Mutations in an antibody Fv modelled against a Pseudoalteromonas SHNi-TPR protein

The target is a tetratricopeptide SHNi-TPR domain-containing protein from Pseudoalteromonas, or possibly one domain of it. Its site is largely helical and mixes acidic, nonpolar and histidine side chains.

Target sequence: MALIEQPESSIDTPLEYALAPWQYAIKTGNHAFQHGQFDSARDKYQSALNLAGHLLERFVKSEASDEQLTAIEHCCPALVVAAHNLADCFLALSKPERACQQLIEVHTAILHLVENASIEIVEIACHHLHKTRQELINFASCHPHLPELIEQVNMAMEGGFNRPHIVH

Starting Fv: VH: EVQLQQSGPELVKPGASVKVSCKASGYTFLDYPMYWVKQSHGKSLEWIGYIIPVLDLTSYNQKFKGKATLTVDKSSSTAFMHLNSLTSEDSAVYYCARGMSYLKEGRDYWGQGTSVTVSS VL: DIVLTQSPASLAVSLGQRATISCKASQSVLDNGRNRLNWYQQKPGQPPKLLIYAASNRASAIPARFSGSGSGTDFTLNIHPVQEEDAATYYCQQYNTRPLTFGGGTKLEIK

A model of the two together, with the target as the first chain:
């Protein structure tokens, strides 16, 4: 099915083809995760994360259009889902430091778009800040015994507050 | 049915402060920036700034730095604009406006406006 | 800051005719093929209402008689055919460069 479609029709169709490997990696990663195959799941989620990150970077740099905005609207959640699934894998592998790093990195990536992109992309990226922030809060709540990681989480969530853009 | 309900008119003396509220309903407050706009009588509109509620992240028009402070109360889904050291130049109608999705809605939402009058 | 200059400041148009409103920017609002220029309608005692975004895209539920055109620094709002409910002040606004700025407005009256 996916092999016969090629996009002259709509941006959603070309985007579905570009994200098909991501969908496959998430699906197979989820299957591995459900069967306790956490090393395999990790590798699949890492592949999905790398693809979503590459696509997002490319579309952010591309010519501004409704097609660009549609692609970014799909790539942002793809990045977040892959990063959060990868973090879950690291927790299942008893690697909370690696999980924390993934949660911080995806939150920081979305925040970077909110701080630096066009207004239209800011509007898209804002929708994902609540989820990326909530996963950081959940991580800190579940790991009260890891104060160095909790400090890193708190610093990551305060990034926007520390910018010198307000005069009081 | 998205609604932005602003606080009522303010009549204040020079040098005072005022805090205008904008209560949001009908959508997920944390998902959208909130913009603030000034309109002096018989004049055009001026962008004051916006706030991203989930992070209290602000972006201000340089002209309004030191004059306006944007905050939110996440639990009540309410945005606030604080104006200090008021002068007659601050007399205007002030609007809050929600950010929009250029792809999903293509529609903007504004509060009804709050009149601030600084009497000499 | 990008200054937006609207002309005319006011105009009166008969029912069914064409109203043409100009907006000129002091700097280009074109970025990577996208003209970040909005048009708003404001009736007395009401907040502004978005008509056009990205120079030529009609906002949701805006009638086809409103159209936007132009690129770079020169933009036009057309209203054709003009109806009685179109009596209002019209503003252009750029969102390409912070701070966001508005034009001075054009008051449309119906004869």
């Amino acid at each position: 099915m996916a092999l016969i479609e090629q996009p002259e029709s709509s941006i959603d169709t070309p985007l579905e083809y570009a994200l098909a490997p991501w969908q496959y990696a998430i699906k197979t990663g989820n299957h591995a995760f459900q069967h306790g195959q956490f090393d395999s799941a990790r590798d699949k989620y890492q592949s999905a994360l790398n693809l979503a990150g590459h696509l997002l970077e490319r579309f952010v740099k591309s010519e501004a259009s409704d097609e660009q905005l549609t692609a970014i609207e799909h790539c942002c959640p793809a990045l977040v889902v892959a990063a959060h699934n990868l973090a879950d894998c690291f927790l299942a592998l008893s690697k909370p430091e690696r999980a924390c790093q993934q949660l911080i990195e995806v939150h920081t990536a979305i925040l970077h778009l909110v701080e630096n992109a066009s207004i239209e992309i800011v509007e898209i990226a804002c929708h994902h800040l609540h989820k990326t922030r909530q996963e950081l809060i959940n991580f800190a709540s579940c790991h009260p015994h890891l104060p160095e990681l909790i400090e890193q989480v708190n610093m990551a969530m305060e990034g926007g507050f520390n910018r010198p853009h307000i005069v009081h | 049915e998205v609604q932005l309900q602003q606080s009522g008119p303010e009549l204040v003396k020079p040098g005072a402060s005022v805090k205008v509220s904008c209560k949001a309903s009908g959508y997920t407050f944390l998902d959208y920036p909130m913009y603030w706009v000034k309109q002096s009588h018989g004049k055009s509109l001026e962008w004051i700034g916006y706030i991203i509620p989930v992070l209290d992240l602000t972006s201000y028009n340089q002209k309004f730095k030191g004059k306006a402070t944007l905050t939110v109360d996440k639990s009540s889904s309410t945005a606030f604009m604080h104006l200090n050291s008021l002068t007659s130049e601050d007399s205007a109608v002030y609007y809050c406006a929600r950010g929009m999705s250029y792809l999903k809605e293509g529609r903007d939402y504004w509060g009804q406006g709050t009149s601030v009058t600084v009497s000499s | 800051d990008i200054v937006l200059t609207q002309s005319p400041a006011s105009l009166a148009v008969s029912l069914g005719q064409r109203a043409t409103i100009s907006c000129k920017a002091s700097q280009s609002v074109l970025d990577n093929g996208r003209n970040r220029l909005n048009w708003y309608q404001q009736k007395p005692g009401q907040p502004p209402k978005l008509l056009i975004y990205a120079a030529s895209n009609r906002a949701s539920a805006i009638p086809a008689r409103f159209s936007g055109s132009g690129s770079g620094t020169d933009f036009t709002l057309n209203i054709h055919p003009v109806q009685e409910e179109d009596a209002a002040t019209y503003y252009c606004q750029q969102y390409n460069t912070r701070p966001l700025t508005f034009g001075g407005g054009t008051k449309l009256e119906i004869k």

All structures and binding changes here come from computational prediction, with nothing measured at the bench. Numbering is sequential along each chain. Binder residues are marked VH or VL, and unmarked residues belong to the target.

The starting Fv, which is the first working design, spans two helical stretches. VH CDR1 and CDR2 lie along E123 to H130, while VH CDR3 reaches D66 to E73. VL meets E120, D66 and the loop around A64.

The first trial, VH G99K+Y102R+L103I, leaves predicted binding about the same. VH K99 only grazes E123, as the glycine did. VH R102 trades the tyrosine's packing on E120 for glancing contacts with a mostly acidic patch, and VH I103 gives up the leucine's contacts with D66, L69, T70 and E73. The added positive charge forms no steady salt bridge, and the mutations are set aside.

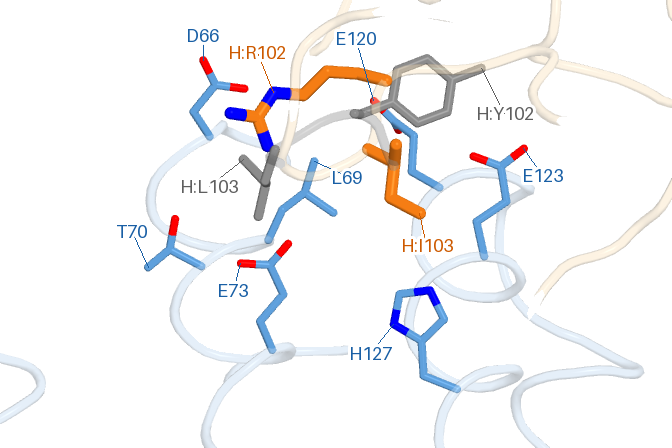
VH L103I and Y102R near target D66, L69, E73 and E120, with old side chains gray, new ones orange and target residues blue. Here and below, any dashes link polar atoms that lie close in one sampled model; the text follows the consensus of the predictions, so the two can differ.

VH L103P is predicted to boost binding and enters the working design. The proline makes no steady contact in place of the leucine's, but VH Y102 gains packing on E123 and VL L100 on I119. Isoleucine also shed the leucine's contacts, so that loss alone is an unlikely explanation. Proline restricts the backbone and may hold CDR3 in a more suitable shape.

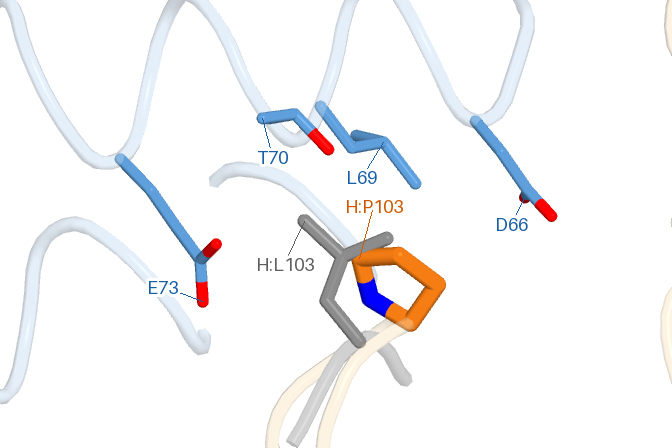
VH L103P beside target D66, L69, T70 and E73.

VH Y32W has little effect on predicted binding and is not kept. The tyrosine both packs against H127 and hydrogen-bonds to it, whereas tryptophan only packs. VH P103 also comes to rest on L69. The hydrogen bond appears dispensable when a larger ring takes over.

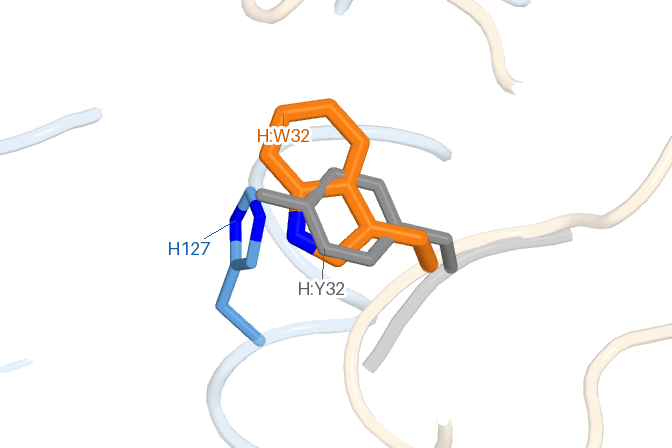
VH Y32W next to target H127.

With VH D56N + VL R34Q+Y95N, predicted binding is much weaker, and the set is dropped. No reliable bound arrangement emerges, so the new contacts are unknown. Beforehand, VH D56 only brushes F161, but VL R34 forms salt bridges with D66 and E120, and VL Y95 packs on and hydrogen-bonds to E120. Removing a positive charge and an aromatic ring around E120 is a plausible cause, although no mutation is tested alone.

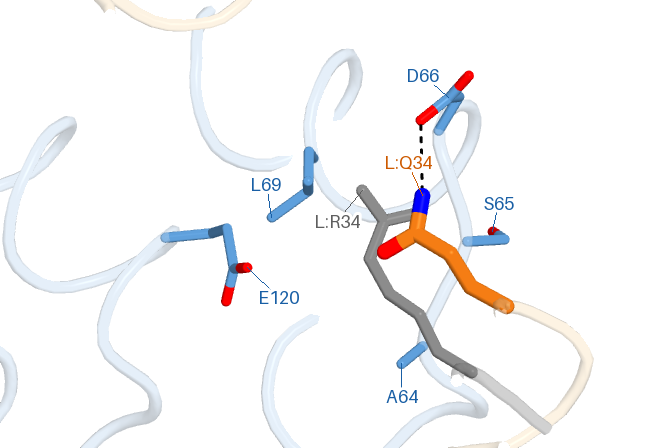
VL R34Q among target A64, D66, L69 and E120.

VH L30M+P103S + VL R98E is predicted to diminish binding sharply and is discarded. VH M30 packs on H130 as the leucine did, VH S103 adds a hydrogen bond to E73, and VL residue 98 shifts from the vicinity of I119 onto I166. Despite some new packing elsewhere, the contacts that arrived with the proline, VH Y102 on E123 and VL L100 on I119, disappear. A looser CDR3 or the charge reversal near an acidic site could be responsible.

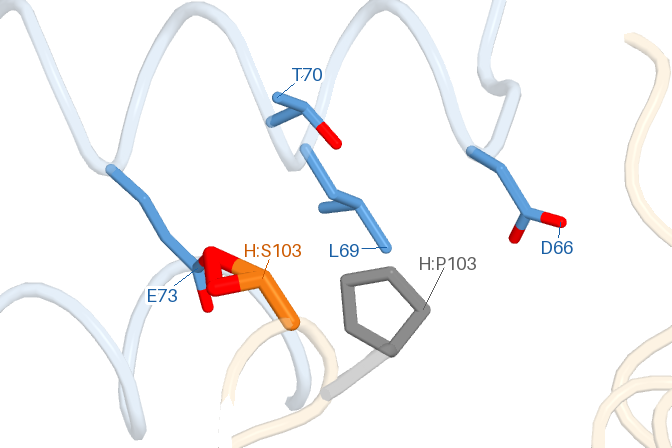
VH P103S facing target D66, L69, T70 and E73.

Predicted binding is essentially unchanged by VH D31Q, which is not adopted. Glutamine keeps the packing on H127 and adds a hydrogen bond to it between the two backbones. VH P103 settles against L69 and T70 while VL L100 leaves I119, so gains and losses may cancel.

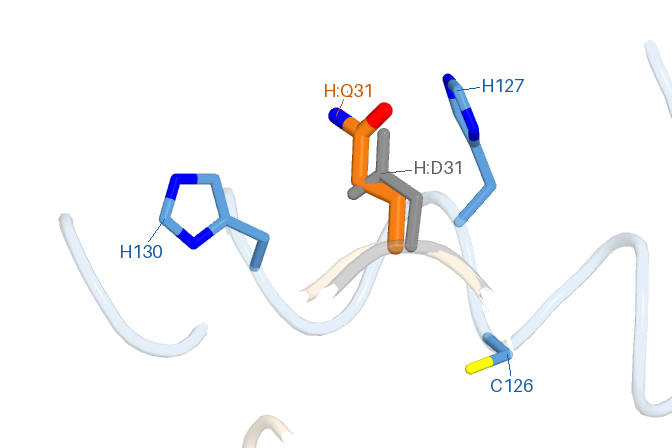
VH D31Q near target C126, H127 and H130.

VH Y32H+Y102E + VL R98K makes predicted binding far weaker and is rejected. VH H32 loses the tyrosine's hold on H127, and VL K98 has no steady partner. VH E102 replaces a ring packed on L69, E120 and E123 with a negative charge close to D66. VH S101 gains a hydrogen bond to E123, but VL R34 loses its salt bridge with E120. Repulsion probably contributes, since arginine at VH 102 was tolerated, though the lost H127 contact may matter too.

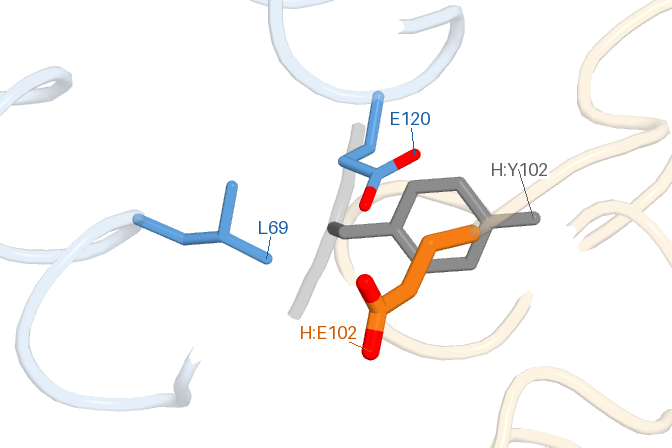
VH Y102E with target L69 and E120, the old binder laid onto the new pose.

VH D56S + VL G33L neither boosts nor diminishes predicted binding appreciably, and the working design stays as it is. VH residue 56 goes from skimming F161 to skimming N162. VL L33, like the glycine, scarcely reaches E63 and A64, so its extra bulk finds little to bury.

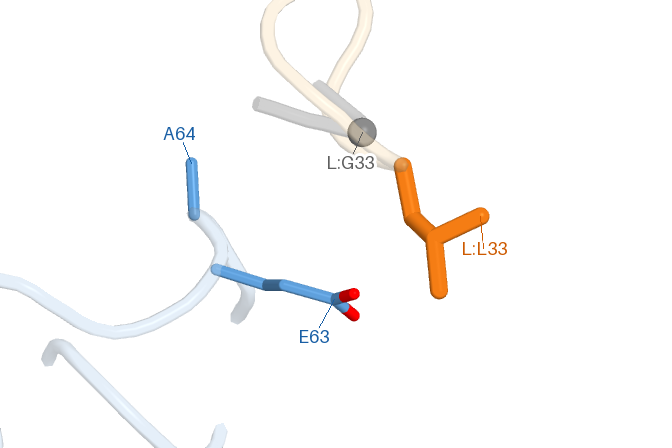
VL G33L alongside target E63 and A64.

For VH D31Y+M100R + VL L100Y, predicted binding is stronger, and all three are carried forward. VH Y31 packs on both H127 and H130, whereas the aspartate reached only H127. VH R100 stays at the margin of E123, like the methionine, and VL Y100 preserves the packing on I119. Elsewhere, VH P103 meets L69 and VL N32 packs on A64. An aromatic ring suits a pair of histidines, but the gain cannot be assigned to one mutation.

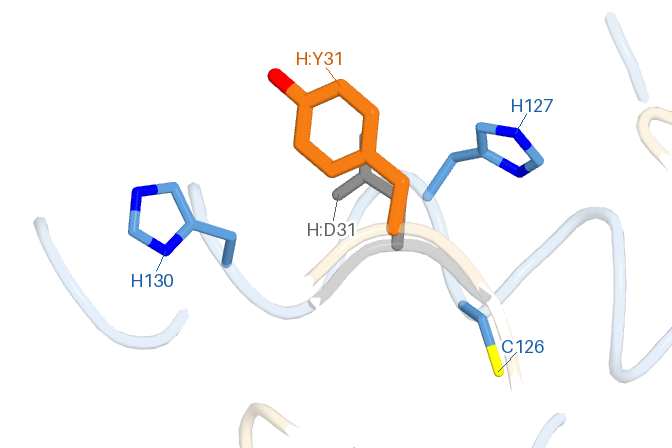
VH D31Y beside target C126, H127 and H130.

VH D56Q + VL D31V is predicted to diminish binding greatly and is not retained. The prediction fails to settle on a trustworthy complex. VH D56 had no steady contact and VL D31 only brushed A64, so the contacts do not explain the result. Either aspartate might support the shape of its loop.

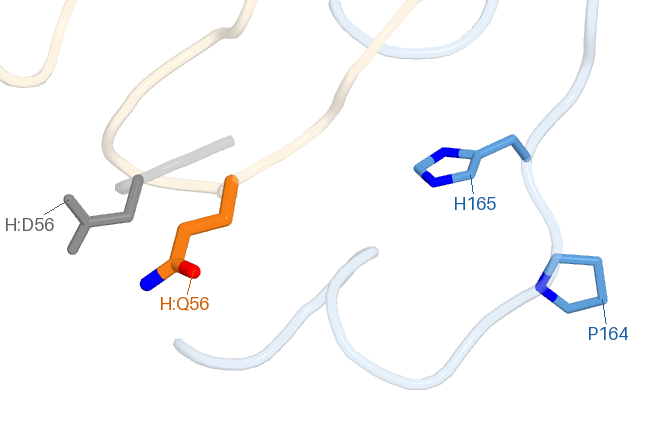
VH D56Q near target P164 and H165.

VH P33L + VL N57R is predicted to boost binding, and both join the working design. VH L33 keeps the proline's contacts with E123 and C126 and extends to V122. VL R57 turns a marginal approach to D66 into packing and a salt bridge. Better nonpolar coverage, charge pairing or both seem to outweigh the packing lost between VH Y35 and I119 and between VH P103 and L69.

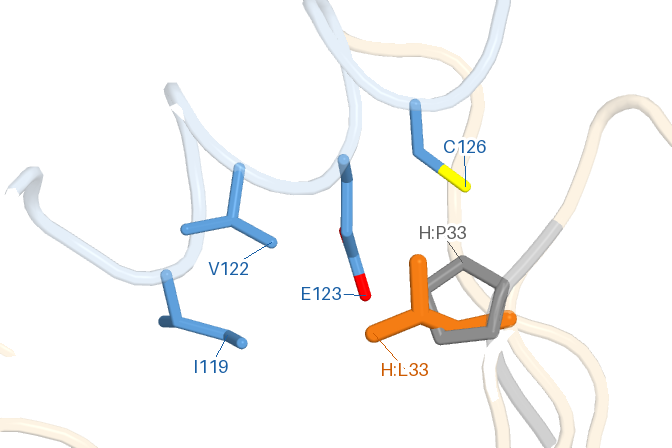
VH P33L against target I119, V122, E123 and C126.

VH L57F+T58N leaves predicted binding about level and is passed over. The leucine lies at the fringe of V114 and G160, and the phenylalanine at the fringe of F161. VH N58 loses the threonine's faint contact with H165. Both positions appear peripheral.

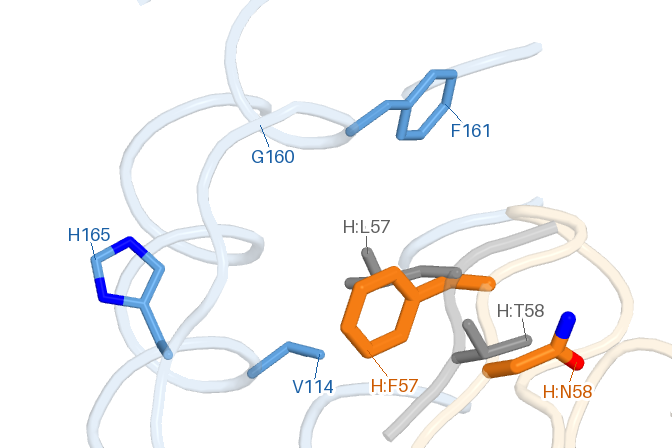
VH L57F and T58N near target V114, G160, F161 and H165.

After VH G106R + VL R36Y, predicted binding is much as before, and neither is kept. VH R106 forms a salt bridge with D66 where glycine had no steady contact. VL Y36 packs on S118 and E120 but gives up the arginine's salt bridge to E120, and VL R34 loses its packing there. One ion pair may be compensating for another.

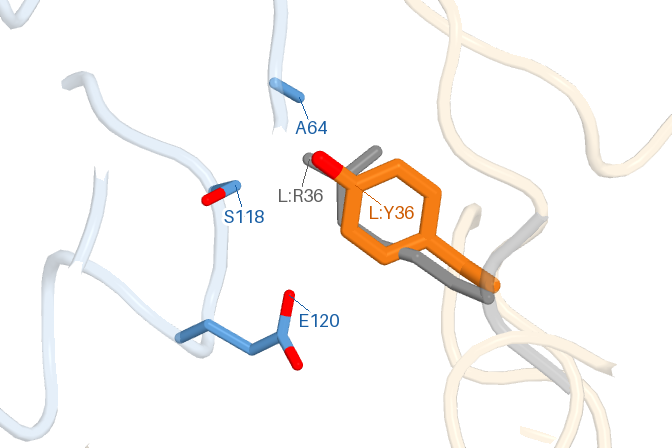
VL R36Y with target A64, S118 and E120.

VH Y31F+D56I + VL R36N gives far weaker predicted binding and is abandoned. No dependable pose is found. The mutations remove the hydroxyl from the ring on H127 and H130, replace an aspartate now packed on F161, and put a short neutral side chain in place of an arginine paired with E120. Asparagine may be unable to cover E120 as tyrosine could, but the effects cannot be separated.

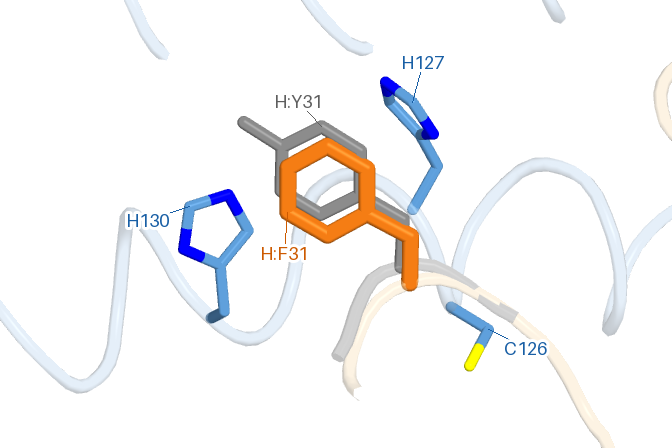
VH Y31F by target C126, H127 and H130.

The best design overall carries VH D31Y+P33L+M100R+L103P + VL N57R+L100Y. Its predicted binding is much stronger than that of the starting Fv, and its interface is modelled with confidence.

Final Fv: VH: EVQLQQSGPELVKPGASVKVSCKASGYTFLYYLMYWVKQSHGKSLEWIGYIIPVLDLTSYNQKFKGKATLTVDKSSSTAFMHLNSLTSEDSAVYYCARGRSYPKEGRDYWGQGTSVTVSS VL: DIVLTQSPASLAVSLGQRATISCKASQSVLDNGRNRLNWYQQKPGQPPKLLIYAASRRASAIPARFSGSGSGTDFTLNIHPVQEEDAATYYCQQYNTRPYTFGGGTKLEIK

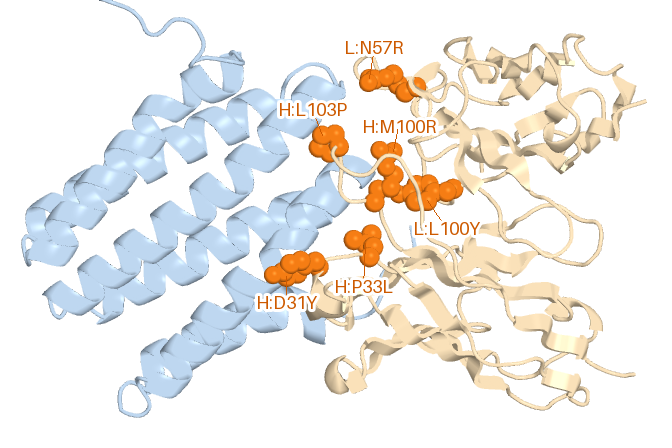
The whole final complex, with the target pale blue, the binder pale orange and side chains that differ from the start as orange spheres.

The predictions favor positive charge placed where it can pair with D66 and E120, supplied by VL R34, R36 and R57. Tyrosines surround the same acidic region: VL Y53 hydrogen-bonds to D66, VH Y35 hydrogen-bonds to E123, and VH Y102 and VL Y95 pack on E120. Along the helix, the favored design has an aromatic ring at VH 31 over H127 and H130, leucine at VH 33 against V122 and C126, aliphatic residues at VH 52, 54 and 55 covering C126, L129 and L111, and tyrosines at VH 50 and VL 100 on I119. Proline at VH 103 is the only mutation predicted to boost binding on its own.

The predictions argue against acidic residues at VH 102 or VL 98 and against short neutral replacements at VL 34, 36 or 95, although each is seen only in combination. VH D56 also merits caution: serine is tolerated, but asparagine, glutamine and isoleucine each appear in a design with much weaker predicted binding. Extra bulk at VL 33 or VH 57 brings no predicted gain.